# Designing a minibinder for thymidylate kinase

Target, thymidylate kinase from Pseudomonadota: MGKLITFEGGDGSGKSTQLRLTADWLTSIGKRIITTFEPGDTQLGAKIRQLLLSGEDVPVPECEMLLFLADRAQHVREVVQPALQRGDWVLCDRYSDSTLAYQLAARKLGAADELLRQMLTFAECGVTPDLTLWFDLPVSAALERMRQRQQAGEKSTRLDDEALSFHQRVTAAFASQAEAEPGRMMRVDAVGDIKSVEQQVHHIIRTRFSL

Starting binder: SEAERERLRAAFKARGKSQDEFENALLVLQLVEDIGEDAVEEYFDDDDDNFWGQRALHWYKRAMR

Co-folded model of the target and the binder:
């Protein structure tokens, strides 16, 4: 029986690195692994991803959300659900928690809106994560990692509070989601080095699935 | 710069873009000022994890052309 593990967090939180490391580890202990991501890991989804990233105009928030949900429905039915039914484990970079954090909460469509939450559930096509890993890294720490990669030792300019505001709302939304569903969504302290974060992820997964 | 910040704000307002789209583009502007546009672009292209960064960079470039 396959398991769905989703990887959530802001850009630069290290979740993609940890997804790859987790896939390698689970493979080494005999699991069949499918790695995937949203949006864009189907042929239709790739077109939707292009509209979301680089279209002529930014979609209005409602259109943006609907495009993410359309991608998800196609992705679940074409990729995720069949893999789980074969007994494969699916490691997915972003899922419904991203839409809740980014669109409903941070872009203020309404995190408590019942209709919008039902639309999220509808798009999942009956597939909910067995475990969600939330990689908690402050936005400032993520950006400092970027600067250090380019030039070590140079004192960074203090970022404008307005420039950070959206991503801080995203982080707060993920925190609220983890608090509301502690049995499904587990916090990973992403401040440490790659090995430290990896050890947390292994512990969570071993505990959750009795490995 | 403050002049580029206000140019960005005006461009986003004129196009009816939301405050959060401006906030994301402003973050890109500050990163571009710190390490240069090519370095920012290379960083966001380096990892699938950077969907939102790639999008912000796209709109920043369009607003500043």

The structures here are computed rather than measured, so every effect on binding is a prediction.

## Round 1: F51Y

For the F51Y variant, predicted binding deteriorates. Binder F51, on helix 4, nestles among target P39, R49, L52, L53 and F68. Tyrosine adds a hydrogen bond to the L52 backbone but loses P39 and R49, suggesting that its hydroxyl fits poorly in this largely nonpolar pocket. F51 stays.

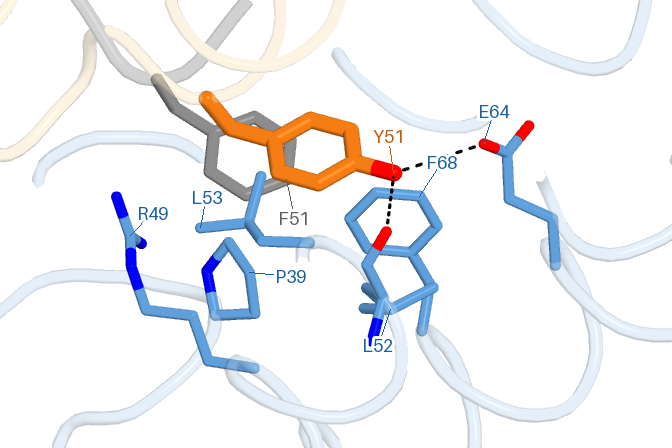
F51Y among target P39, R49, L52, L53 and F68, with the old side chain gray, the new one orange and target residues blue. Only one of the repeated predictions is pictured each time, with dashes for its possible hydrogen bonds; the text counts only contacts that most of the models share.

## Round 2: L31Y

If L31Y goes ahead, the best design so far is expected to be roughly matched as a binder. Both side chains rest on target L143 and M146 from helix 2, so the larger ring finds no new partner. L31 stays.

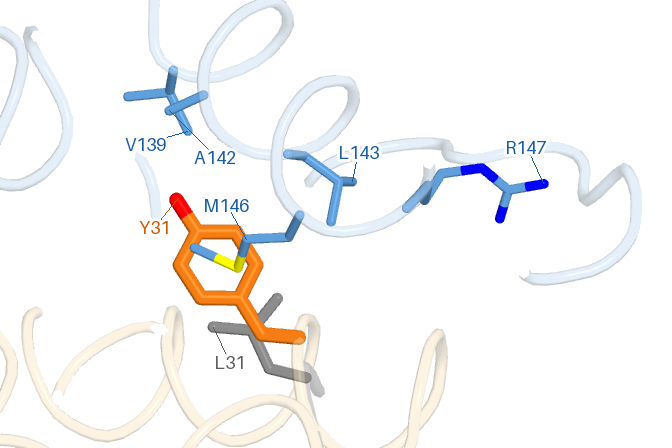
L31Y beside target L143 and M146.

## Round 3: D49S/W52Y

D49S/W52Y seems to help predicted binding. In the binder's loop, D49 forms a salt bridge with target K15 but sits near the negative D93. Serine hydrogen-bonds to both, plausibly relieving repulsion. On helix 4, Y52 keeps tryptophan's packing against target F68 and Y102, adds R94 and hydrogen-bonds to Q103. Either swap could drive the gain, and both carry forward.

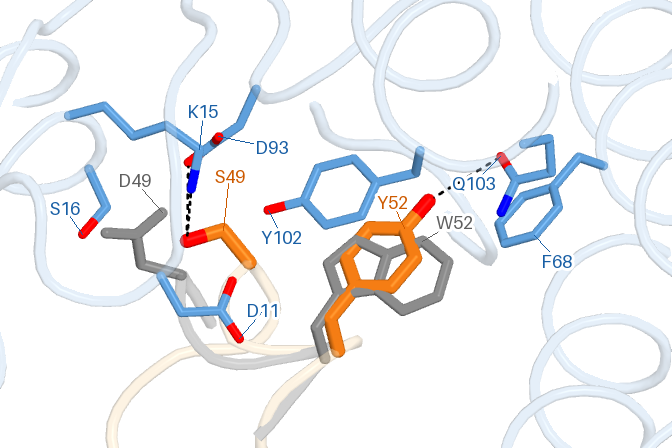
D49S/W52Y with target K15, F68, D93, Y102 and Q103.

## Round 4: Q30K/Y52V

When Q30K/Y52V is introduced into the best design so far, modelled binding declines. Valine retains only target Y102, giving up F68, R94 and the hydrogen bonds to D11 and Q103. Binder K30 keeps target L159 and adds T157, so the missing ring is the likelier cause, though the pair cannot settle this. Neither swap is kept.

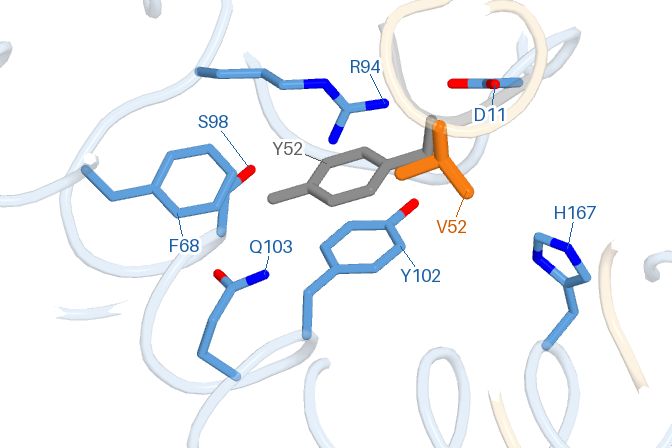
Y52V with target F68, R94, Y102 and Q103.

## Round 5: N50K

For N50K, the model expects binding to rise. This binder loop position lies against target D11 before and after. Lysine may suit that acidic neighbor, but no salt bridge appears and its charge comes close to target R149, so the contacts do not clearly explain the gain. K50 carries forward.

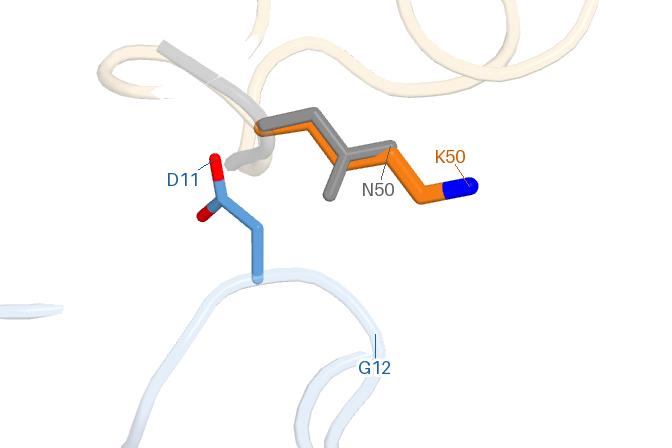
N50K beside target D11 and G12.

## Round 6: Y43F

Introduce Y43F and you get essentially no shift in predicted binding. The ring on binder helix 3 stays against target M146 and trades R149 for G12, suggesting that the hydroxyl is dispensable. With nothing gained, Y43 stays.

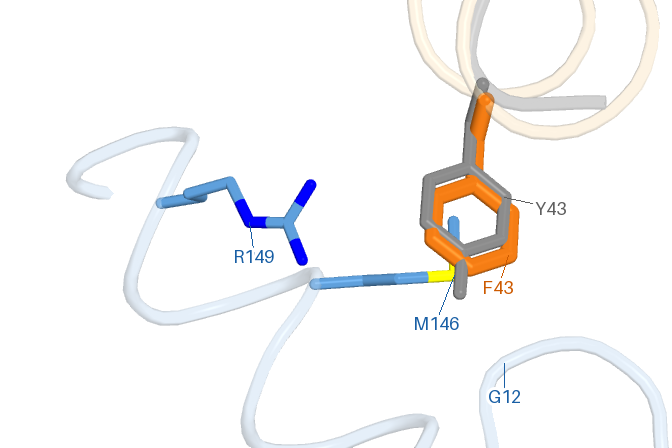
Y43F with target G12, M146 and R149.

## Round 7: L27V/I35L

For the L27V/I35L variant, computed binding deteriorates. On binder helix 2, V27 still touches target L143 and A163 and adds H167, while L35 keeps target M146 and R147 but loses Q150. The smaller valine may fill its space less well, or the lost Q150 contact may matter. Both swaps are dropped.

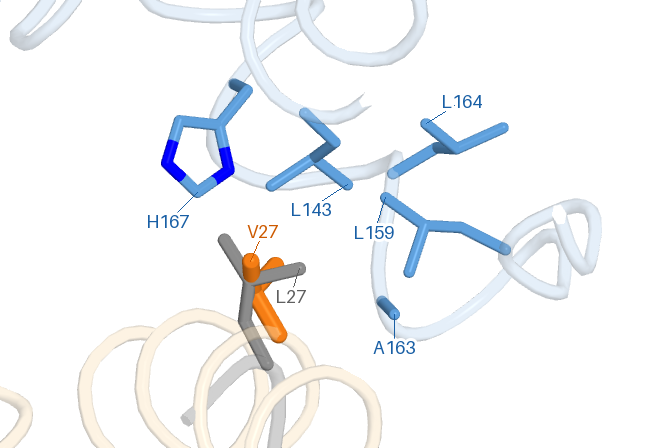
L27V among target L143, A163 and H167.

## Round 8: E21I/I35G

If E21I/I35G goes ahead, the best design so far is predicted to remain the better binder by far. Isoleucine at 21 keeps target V58 but cannot form glutamate's salt bridge to R107. Glycine at 35 abandons target M146, R147 and Q150, and its flexibility may also loosen helix 2. Either loss could contribute, and the pair is discarded.

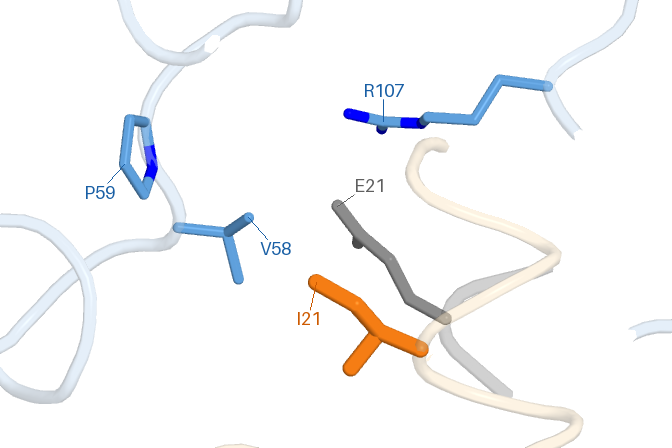
E21I near target V58, P59 and R107.

## Round 9: R5H/L26F

R5H/L26F seems to hurt modelled binding. R5, on binder helix 1, forms salt bridges with target D160 and E162, whereas the shorter, mostly neutral histidine only grazes E162. Binder F26 keeps target E162 and A163 and adds D160. The lost charge pairing is a plausible cause, and neither swap is kept.

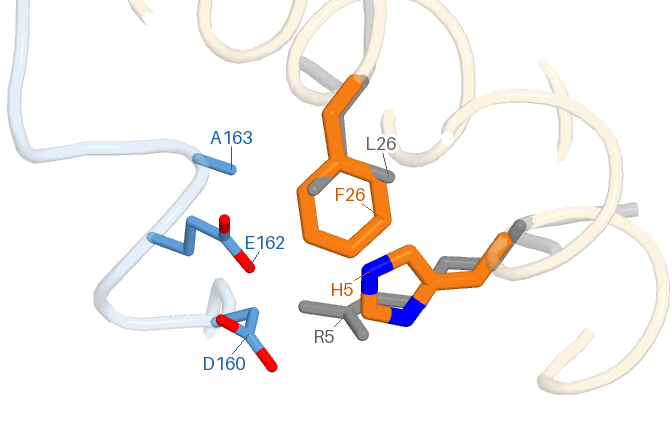
R5H/L26F with target D160, E162 and A163.

## Round 10: N24D/L26I

When N24D/L26I enters the best design so far, predicted binding declines sharply. The direct contacts do not explain this: binder D24 keeps target F166 and gains a hydrogen bond to H167, while I26 adds target D160 to leucine's partners. Partly burying a charge, or placing a beta-branched residue in helix 2, might be costly. Both swaps are dropped.

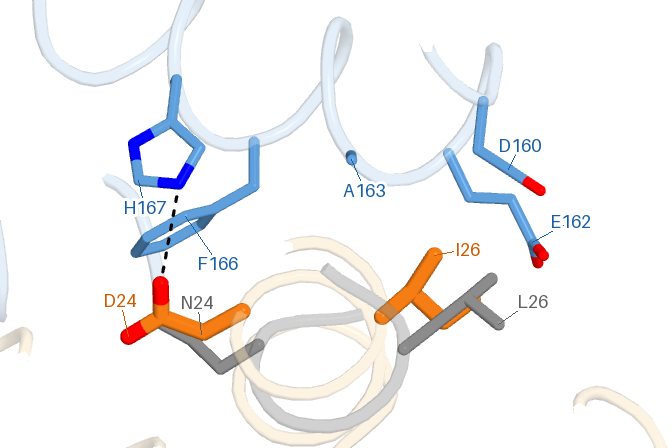
N24D/L26I with target D160, E162, A163, F166 and H167.

## Round 11: Q19E/Y43L

For Q19E/Y43L, the model expects binding to fall. Binder Q19 hydrogen-bonds to target E162, but glutamate, which shares that partner's charge, makes no lasting contact. Binder L43 holds target M146 and loses R149. Since Y43F also lost R149 without harm, the new charge or the absent ring seems more likely responsible. Neither swap is kept.

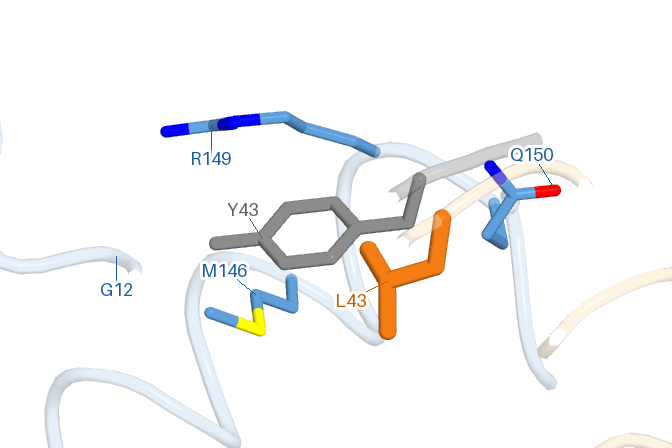
Y43L near target M146 and R149.

## Round 12: F51T

Introduce F51T and you get a large decline in predicted binding. Threonine reaches target P39 and L53 but leaves R49, L52 and F68. Together with F51Y, this suggests that the pocket prefers a side chain both bulky and nonpolar. F51 stays.

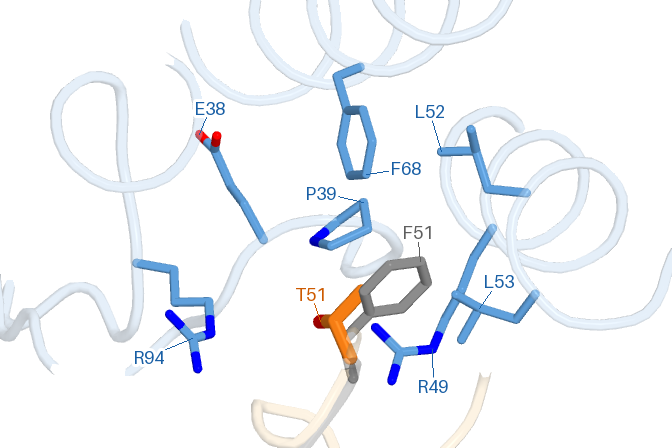
F51T among target P39, R49, L52, L53 and F68.

## Round 13: E23R/Y52M

For the E23R/Y52M variant, modelled binding deteriorates greatly. Binder E23 forms a salt bridge with target R169. Arginine puts a like charge there instead, although it hydrogen-bonds to target S165. Methionine at 52 keeps target F68 and Y102 but loses R94 and Q103, the very partners tyrosine had added. Both swaps may hurt, and both are discarded.

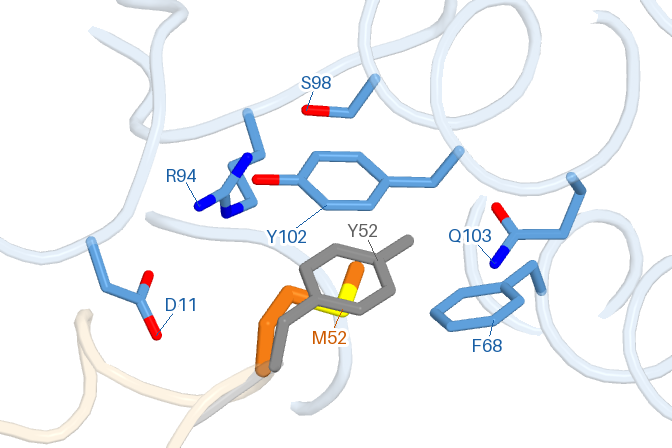
Y52M with target F68, R94, Y102 and Q103.

## Round 14: A39V

If A39V goes ahead, the best design so far is expected to be about equalled in binding. Either side chain on binder helix 3 touches only target Q150, so extra bulk appears to offer little. A39 stays.

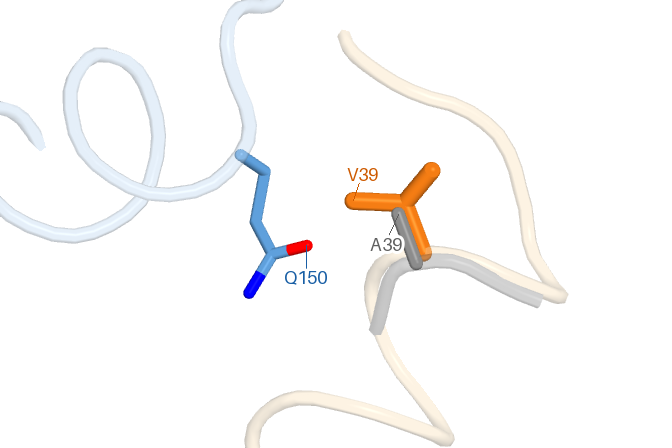
A39V beside target Q150.

## Round 15: D20M/W59K

D20M/W59K seems to hurt predicted binding badly. Methionine keeps target F166 and adds A106 but gives up the salt bridge to R107, and neighboring binder E21 loses its own bridge too. On helix 4, lysine only brushes target V58, where tryptophan had rested. Lost charge pairing and lost packing may both count, and neither swap is kept.

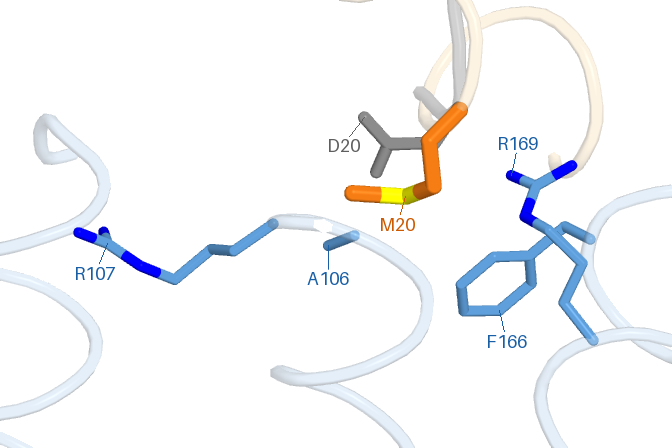
D20M with target A106, R107 and F166.

## Round 16: L27F/D34E

When L27F/D34E is introduced into the best design so far, computed binding improves. Binder F27 keeps target L143 and A163 and extends to L159, L164 and H167, apparently filling a hydrophobic hollow more fully. Binder E34 preserves the salt bridge to target R147 and trades a hydrogen bond with T157 for packing along R147, S156 and T157. Their separate contributions are unknown, and both carry forward.

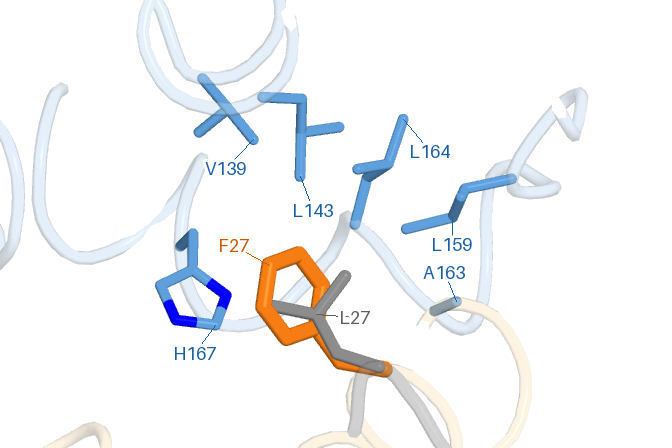
L27F among target L143, L159, A163, L164 and H167.

## Round 17: E21Q/N24Q

For E21Q/N24Q, the model expects binding to hold about steady. Binder Q21 loses the salt bridge to target R107 but touches V58 and hydrogen-bonds to the P59 backbone, which may compensate. Binder Q24 lies against target F166 as asparagine did. The pair is not adopted.

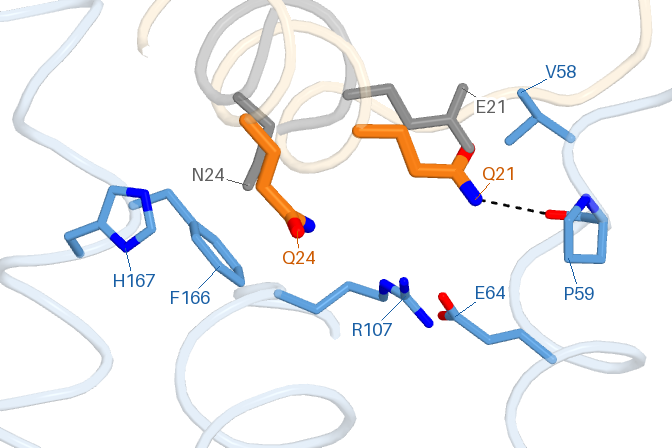
E21Q/N24Q with target V58, P59, R107 and F166.

## Final design

The best design overall carries L27F/D34E/D49S/N50K/W52Y. It is predicted to bind far better than the start, with a confidently modelled interface.

Final binder: SEAERERLRAAFKARGKSQDEFENALFVLQLVEEIGEDAVEEYFDDDDSKFYGQRALHWYKRAMR

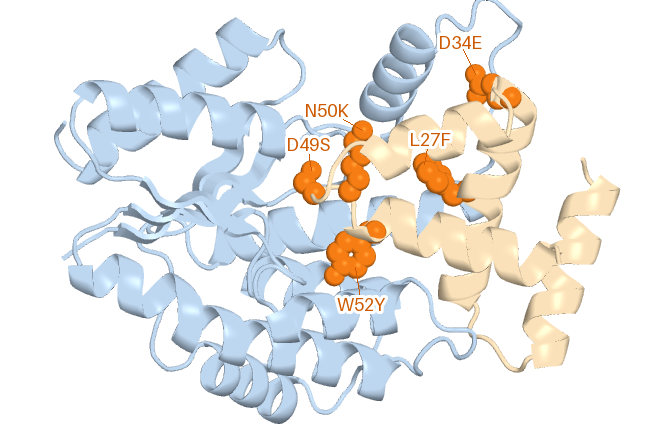
The final complex, with the target pale blue, the binder pale orange and side chains that differ from the start as orange spheres.

## What this target wants

The predictions favor aromatic anchors on binder helices 2 and 4. These are phenylalanine at 51 against target L52, L53 and F68, tyrosine at 52 reaching target R94 and Q103, and phenylalanine at 27 between target L143 and L164. In the binder's loop, they favor a small neutral polar residue at 49, near target K15 and D93, and lysine at 50 beside target D11. Of these positions, only 50 and 51 were tested alone.

Around the anchors, paired swaps point toward complementary charges: binder R5 facing target D160 and E162, and acids at binder 20, 23 and 34 facing target R107, R169 and R147, respectively. They also support keeping binder Q19, I35 and W59.

The predictions disfavor a hydroxyl or a small side chain at binder 51. They also disfavor combinations that remove the ring at 52, put glycine at 35, set like charges against target E162 or R169, or introduce N24D/L26I. Extra bulk at binder 31 or 39, or removing the hydroxyl at 43, makes little predicted difference.